# Antibody mutations against an ABM domain-containing protein

The target is an ABM domain-containing protein from Vibrionaceae.

Target sequence: MLSVVAFITPKSEFYAECKQKAEGILTATRGEAGCLRFELYENKAKDQLILVENWVDQAALDEHYSQPYITPIFEFYKTALTQEPQIHKMINVEG

Starting antibody Fv: VH: QVQLQESGPGLVKPSETLSLTCTVSGSSLSRYLMHWVRQPPGKGLEGLGVIGLLGSTAYNSALMSRVTISKDNSKSQVSLKMSSLTAADTAVYYCARIDTKTLKEVWGQGTTVTVSS VL: DIQMTQSPSSLSASLGDRVTISCSASQGIHGFVNWYQQKPDGTVKLLIYYATKLQSGVPSRFSGSGSGTDYTLTISSLQPEDIATYYCQQFLLAPYTFGGGTKLEIK

Predicted complex (target, then binder):
């Protein structure tokens, strides 16, 4: 299982549109066979979007990035974010 | 230049299995999503299903018990199998190649399949 | 599967007319819509992708618009070569589904 958290920091004038575009792919992404979790959050200040993801393996995540519905999102984000998305692959620290 | 050519039997009997092949020339399949679409006489386009770059599939829910899509990257071929044919499956069958990075598409010319006793 | 309802099913218009074709999805599709032209010989061509973007080589008289569940293809000034059947298609959720088509004829 692959665990991922992604931080997306839109420019203030593009926050609503960045959020709407991420919302637009939730159902399709959750329908991918290799997707175990895909949840969109925003922080309390509403200036950052956060995706919490679980995938069966790296191949499942690669298949996700190959979907045609991903292309318009990434093209928009190239100009709409203050920095590139911060994507972290994580290992569970059992408690 | 990229060309897609569908091939298979033109006439098949009811209850048999249809087997079609889409051969792609001028391009590999490994970086493209492939789509099978059909059109019954006098009717509209109907998507049958897709196969992704890494082999995942999604099928039309009305047909999913009868349809299988597979690909062979080494031969640049995509296959469609459809079981339990009826006269309602008579159609022109198209394959299409979708570039998921540019959203550009290339379609085959289509092949006519008639289901008749 | 997402249902795409297209209207009208057929349309007759004069050369130079502005033509509008509508497509409605059974759920919000966030602009993940293509428009296709099928010539009488059966040839299928992508015209508009992602609701509003014009495919290369497609005349500028074609345009797309819409949001949510409702999308529109417009031909600003009908030409003789535009005799065809037009289809919308959603590509948000596989399997990708088509509208029922609009057969366009010139009076």
């Amino acid at each position: 299982m692959l665990s991922v958290v992604a931080f997306i920091t839109p420019k203030s004038e593009f926050y609503a549109e960045c959020k709407q575009k991420a919302e637009g792919i939730l159902t399709a992404t959750r329908g991918e066979a290799g997707c175990l979790r895909f949840e969109l959050y925003e922080n309390k200040a509403k200036d950052q979007l956060i995706l919490v993801e679980n995938w069966v393996d790296q191949a499942a995540l690669d298949e996700h990035y190959s979907q045609p519905y991903i292309t318009p999102i990434f093209e928009f984000y190239k100009t709409a974010l203050t920095q590139e998305p911060q994507i972290h692959k994580m290992i569970n620290v059992e408690g | 230049q990229v060309q897609l050519q569908e091939s298979g039997p033109g006439l098949v009997k009811p209850s048999e299995t249809l087997s079609l092949t889409c051969t792609v020339s001028g391009s590999s399949l490994s970086r493209y999503l492939m789509h099978w679409v059909r059109q019954p006489p006098g009717k509209g386009l109907e998507g049958l299903g897709v196969i992704g770059l890494l082999g995942s599939t999604a099928y039309n829910s009305a047909l999913m018990s009868r349809v299988t899509i597979s690909k062979d990257n080494s031969k640049s071929q995509v296959s469609l199998k459809m079981s339990s044919l009826t006269a309602a499956d008579t159609a022109v069958y198209y394959c299409a190649r979708i570039d998921t990075k540019t959203l550009k598409e290339v379609w085959g010319q289509g092949t006519t399949v008639t289901v008749s006793s | 599967d997402i249902q795409m309802t297209q209207s009208p099913s057929s349309l007759s218009a004069s050369l130079g007319d502005r033509v509008t074709i509508s497509c409605s999805a059974s759920q919000g599709i966030h602009g993940f819509v293509n428009w296709y032209q099928q010539k009488p010989d059966g040839t299928v061509k992508l015209l508009i992708y992602y609701a509003t973007k014009l495919q290369s080589g497609v005349p500028s008289r074609f345009s797309g618009s819409g949001s949510g569940t409702d999308y529109t293809l417009t031909i600003s000034s009908l030409q003789p070569e535009d005799i065809a059947t037009y289809y919308c298609q959603q590509f948000l959720l596989a399997p990708y589904t088509f509208g029922g088509g609009t057969k366009l004829e010139i009076k």

All structures and outcomes here are computed predictions, not measurements. Numbering is sequential along each chain, with antibody residues marked H: (heavy) or L: (light) and target residues unprefixed.

Design 1. The mutations are L:tyrosine 50 to tryptophan and L:leucine 92 to valine. L:Tyr50 hydrogen-bonds to Lys21 and rests on Pro72, while L:Leu92 touches Ala28. If you make these changes, predicted binding falls far below that of the starting antibody, which remains the running best. No reliable complex emerges. Tryptophan may be too bulky or valine too short, but the two effects cannot be separated.

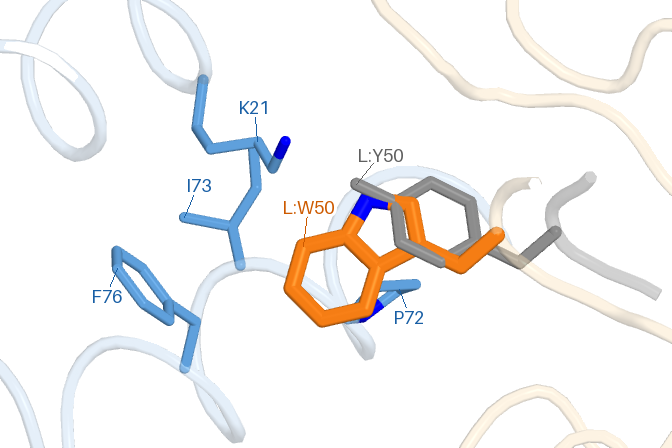
L:Tyr50 to tryptophan near Lys21, Pro72, Ile73 and Phe76, with the old side chain gray, the new one orange and target residues blue. Each close-up shows one of several predicted models, with close polar atoms joined by dashes; some don't hold up in repeat predictions, and the text doesn't count them.

Design 2. H:leucine 103 to valine accompanies L:tyrosine 50 to isoleucine. H:Leu103 lies against Pro68, Thr71 and Pro72, the last shared with L:Tyr50. Swap in this pair and the antibody is predicted to be a much weaker binder than the running best. Its placement is uncertain. Both replacements are smaller and branch near the backbone, so they may leave the prolines poorly covered.

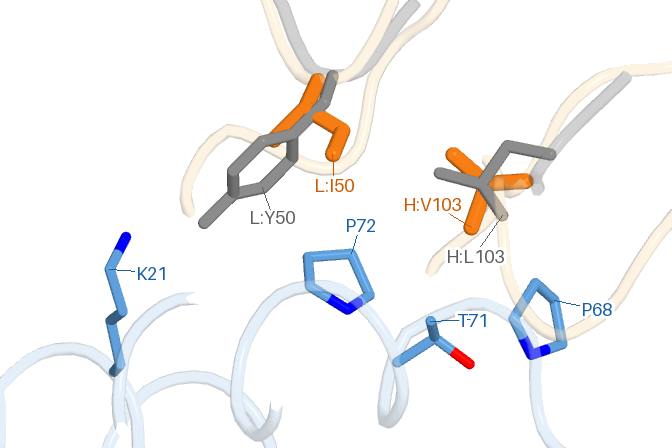
H:Leu103 to valine and L:Tyr50 to isoleucine, with Lys21, Pro68, Thr71 and Pro72.

Design 3. This design combines H:leucine 53 to valine, H:leucine 54 to valine and L:histidine 30 to glutamate. H:Leu53 touches Ser66, and L:His30 touches Gly24. H:Leu54 meets Ala59, Asp62 and Glu63, bonding to Glu63 through its backbone. The predicted affinity conferred by the trio exceeds that of the running best, and all three are carried forward.

The old contacts persist, and the backbones of H:Val53 and H:Gly55 now also hydrogen-bond to Glu63. Elsewhere, H:Leu33 reaches Pro68 and L:Leu92 reaches Tyr69. Shorter side chains may let the CDR-H2 loop settle around the glutamate, although no single mutation can be credited.

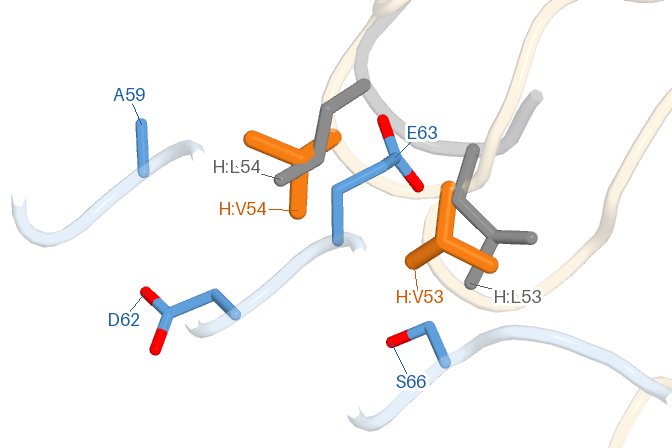
H:Leu53 and H:Leu54 to valine, with Ala59, Asp62, Glu63 and Ser66.

Design 4. The mutations are L:phenylalanine 32 to methionine and L:tyrosine 50 to phenylalanine. L:Phe32 contacts Ile25, Tyr69 and Pro72, while L:Tyr50 now touches only Pro72. Owing to these changes, the modelled complex weakens greatly, and design 3 stays the running best. L:Phe50 still meets Pro72, but L:Met32 keeps only Tyr69, and H:Val54 loses Ala59 and Asp62. A flexible chain probably fills this hydrophobic patch less well than a flat ring, though the missing tyrosine hydroxyl may also matter.

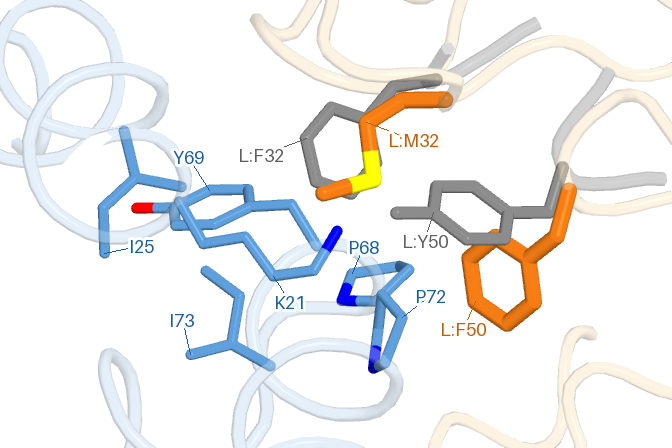
L:Phe32 to methionine and L:Tyr50 to phenylalanine, with Lys21, Ile25, Pro68, Tyr69, Pro72 and Ile73.

Design 5. H:glycine 55 to leucine is paired with H:threonine 100 to valine. H:Gly55 bonds to Glu63 through its backbone. H:Thr100 touches Ser66 and Pro68, with a side-chain hydrogen bond to the Ser66 backbone and a backbone bond to Thr71. The mutant's predicted binding is about preserved, and the running best stands. Packing and the two residues' backbone bonds survive, while the hydroxyl's bond disappears, as does one from H:Lys101 to the Tyr65 backbone. Valine resembles threonine in shape, which may matter more here than the hydroxyl.

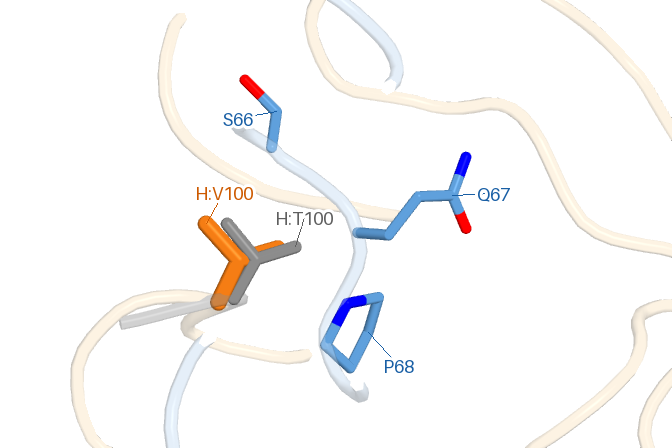
H:Thr100 to valine beside Ser66, Gln67 and Pro68.

Design 6. The mutations are H:leucine 103 to isoleucine and L:leucine 93 to isoleucine. The first leucine covers Pro68, Thr71 and Pro72, and the second touches Ala28. If you make both, predicted binding drops far below the running best, so the pair is discarded. The model finds no dependable arrangement. Since size and hydrophobicity are unchanged, the position of the branch probably matters at one site or both.

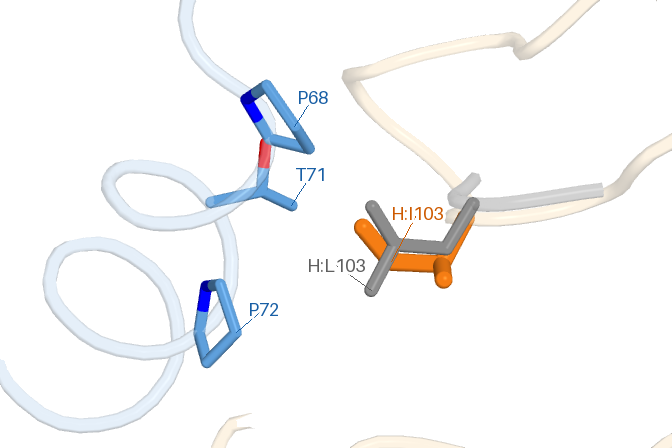
H:Leu103 to isoleucine beside Pro68, Thr71 and Pro72.

Design 7. H:leucine 103 to phenylalanine comes with L:tyrosine 96 to isoleucine. H:Leu103 sits on the proline patch, whereas L:Tyr96 only grazes Gln67 and Pro68. Swap these in and the expected result is a far weaker binder, leaving the running best unchanged. No convincing complex is found. A rigid ring may crowd the prolines, or removing the tyrosine may disturb the neighbouring antibody loops.

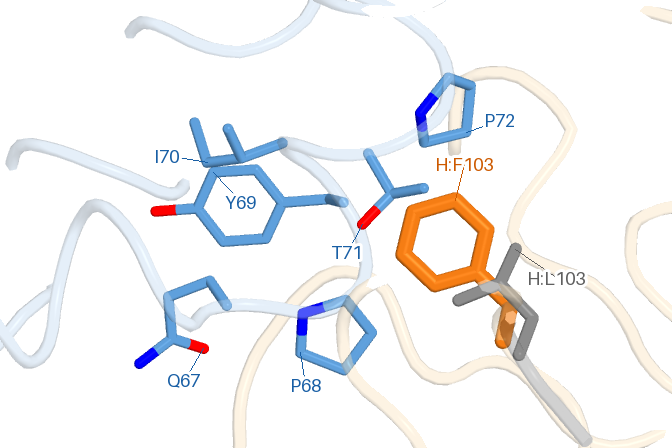
H:Leu103 to phenylalanine, laid onto the earlier design's pose, with target residues Gln67 through Pro72.

Design 8. The mutations are L:phenylalanine 32 to glutamate and L:phenylalanine 91 to tryptophan. L:Phe32 contacts Ile25, Tyr69 and Pro72, and L:Phe91 lies on Pro68. The predicted affinity trails that of the running best by a wide margin, and neither is kept. The binding geometry is unresolved. Burying a carboxylate among hydrophobic groups is usually costly, and tryptophan may also overfill the space at Pro68.

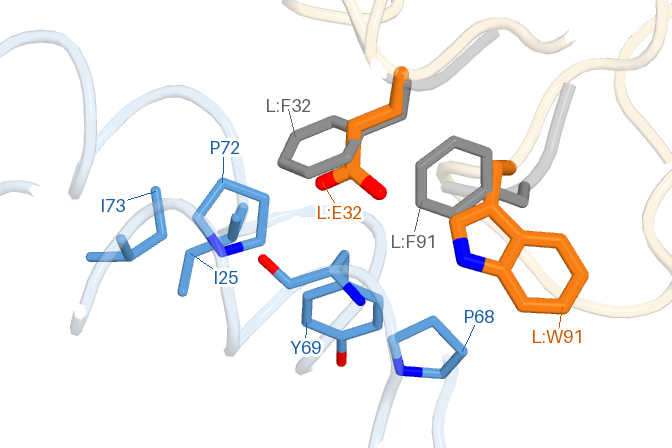
L:Phe32 to glutamate and L:Phe91 to tryptophan, laid onto the earlier design's pose, with Ile25, Pro68, Tyr69, Pro72 and Ile73.

Design 9. H:glycine 55 to aspartate joins H:leucine 103 to aspartate. The glycine backbone bonds to Glu63, and the leucine covers Pro68, Thr71 and Pro72. Owing to this pair, the complex is predicted to weaken sharply, and the running best holds. Its structure cannot be assigned with confidence. One aspartate may repel Glu63, while the other would put charge against nonpolar proline rings.

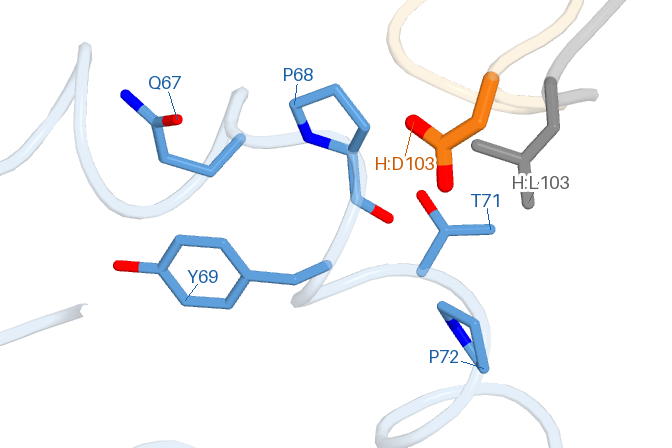
H:Leu103 to aspartate, laid onto the earlier design's pose, with Gln67, Pro68, Tyr69, Thr71 and Pro72.

Design 10. The mutations are H:isoleucine 98 to leucine and L:leucine 93 to isoleucine. H:Ile98 has no steady target contact, and L:Leu93 touches Ala28. The mutant's predicted binding is enhanced, making it the new running best. H:Leu98 reaches Pro68, and L:Ile93 touches Thr27 as well as Ala28. The added packing plausibly outweighs the loss of the H:Lys101 bond to Tyr65 and the L:Phe32 contact with Ile25. Because L:Ile93 is accommodated here, H:Ile103 becomes the likelier cause of the decline in design 6.

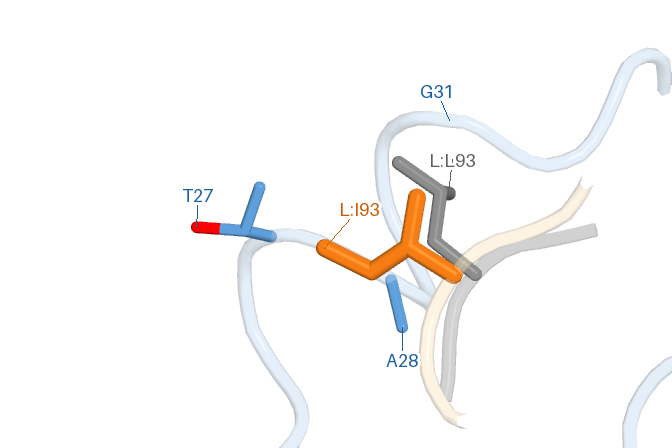
L:Leu93 to isoleucine beside Thr27, Ala28 and Gly31.

Design 11. H:arginine 31 to lysine is combined with H:alanine 58 to lysine. Neither original residue touches the target consistently. If you make these mutations, predicted binding goes up, and both enter the running best. H:Lys31 still makes no steady contact, but H:Lys58 hydrogen-bonds to the backbone of Gly31. Lysine's long reach to a carbonyl is the likelier explanation, though it is not tested alone.

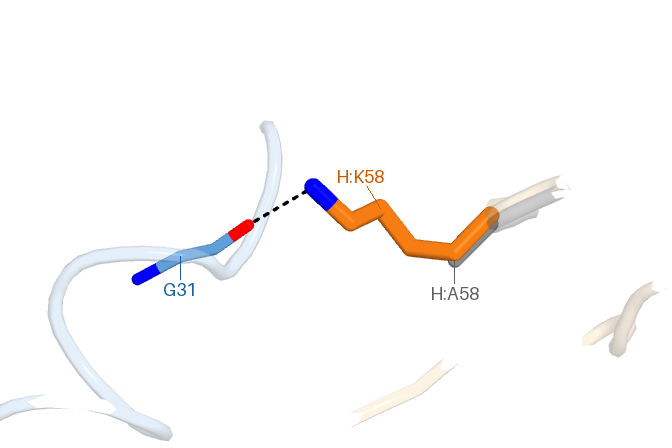
H:Ala58 to lysine near the target's Gly31.

Design 12. The mutations are H:threonine 100 to valine, L:isoleucine 93 to leucine and L:tyrosine 96 to arginine. H:Thr100 contacts Ser66, Pro68 and Thr71, L:Ile93 meets Thr27 and Ala28, and L:Tyr96 brushes Pro68. Swap in all three and the antibody is predicted to bind more weakly, so design 11 remains the running best.

H:Val100 loses the Ser66 hydrogen bond and the Pro68 contact, although H:Leu33 gains contact with Pro68. L:Glu30 loses a hydrogen bond it makes to Gln20 in the running best. L:Leu93 keeps both partners, and L:Arg96 remains marginal. Since valine was tolerated in design 5, arginine's charge near Pro68 is a plausible but unproven cause.

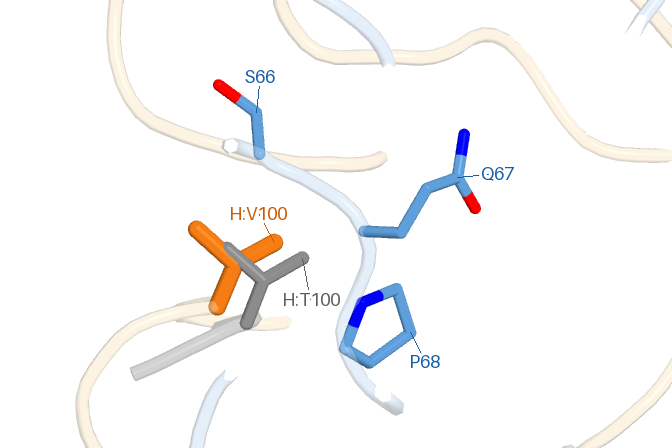
H:Thr100 to valine, shown with Ser66, Gln67 and Pro68.

Design 13. H:serine 56 to alanine accompanies H:glutamate 105 to aspartate. H:Ser56 rests against Glu63, bonding through both hydroxyl and backbone, while H:Glu105 has no steady contact. The predicted affinity roughly equals that of the running best, which is retained. H:Ala56 keeps the packing and backbone bond, and H:Asp105 gains no partner. The hydroxyl therefore appears to add little.

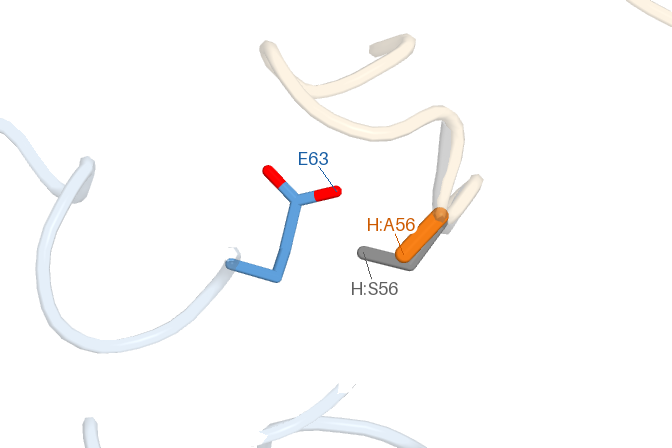
H:Ser56 to alanine beside Glu63.

Design 14. The mutations are H:methionine 34 to phenylalanine, L:threonine 52 to asparagine and L:glutamine 55 to aspartate. None of these positions holds a steady target contact. With all three changed, the modelled complex stays about as strong as before, and the running best is unchanged. The replacements make no lasting contacts either, which probably explains the indifference.

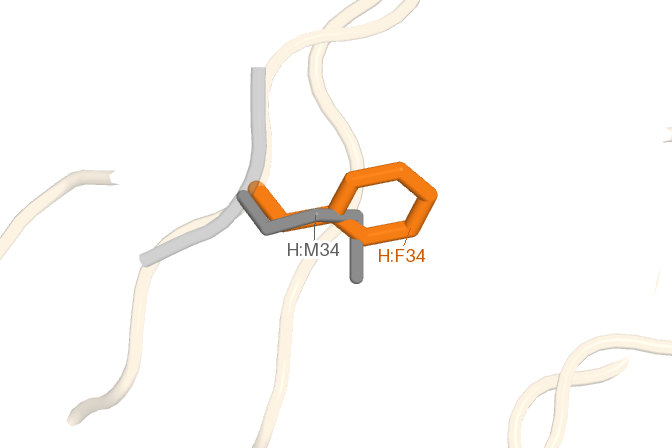
H:Met34 to phenylalanine, with no target residue close enough to be drawn.

Design 15. H:serine 56 to alanine is paired with L:threonine 52 to asparagine. The serine bonds to Glu63, and the threonine has no regular target partner. The mutant's predicted binding is essentially preserved, and neither change is adopted. H:Ala56 again keeps its packing and backbone bond, while L:Asn52 gains nothing. This supports the inference that the loop's backbone does most of the work at Glu63.

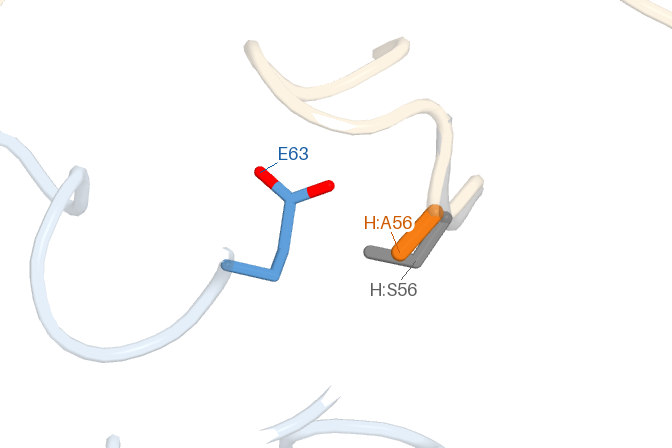
H:Ser56 to alanine, shown with Glu63.

The overall best is design 11, predicted to bind far better than the starting antibody, with a confidently modelled interface. It carries the mutations H:Lys31, H:Val53, H:Val54, H:Lys58, H:Leu98, L:Glu30 and L:Ile93.

Final sequence: VH: QVQLQESGPGLVKPSETLSLTCTVSGSSLSKYLMHWVRQPPGKGLEGLGVIGVVGSTKYNSALMSRVTISKDNSKSQVSLKMSSLTAADTAVYYCARLDTKTLKEVWGQGTTVTVSS VL: DIQMTQSPSSLSASLGDRVTISCSASQGIEGFVNWYQQKPDGTVKLLIYYATKLQSGVPSRFSGSGSGTDYTLTISSLQPEDIATYYCQQFLIAPYTFGGGTKLEIK

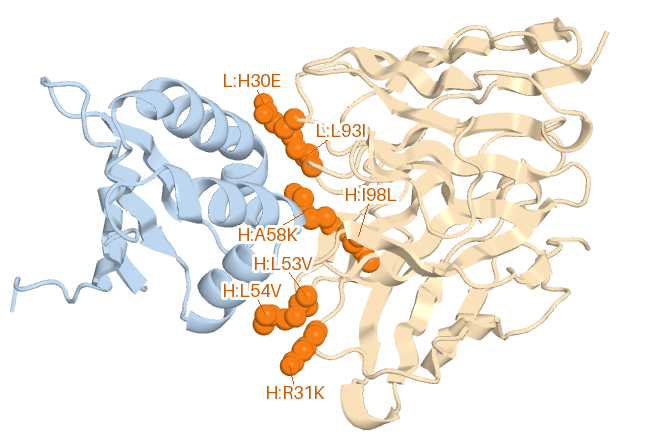
The final complex, with the target pale blue, the antibody pale orange and side chains that differ from the start as orange spheres.

The predictions favor closely fitted hydrophobic cover for the helical patch of Pro68, Tyr69 and Pro72. This comes from leucines at H:98 and H:103 and aromatic rings at L:32, L:50 and L:91, with threonine at H:100 bridging Ser66, Pro68 and Thr71. At Glu63 they favor backbone hydrogen bonds from H:53 through H:56, with compact valines at H:53 and H:54 and a small residue at H:56. On the neighbouring helix, aliphatic side chains at L:92 and L:93 cover Ala28 and Thr27, flanked by L:Glu30 bonding to Gln20 and H:Lys58 reaching Gly31.

The predictions disfavor charge against the proline patch and, probably, acid beside Glu63. They also argue against replacing H:Leu103, L:Phe32 or L:Tyr50, even conservatively. Every design that did so fared far worse, although each carried a second mutation that may share the blame.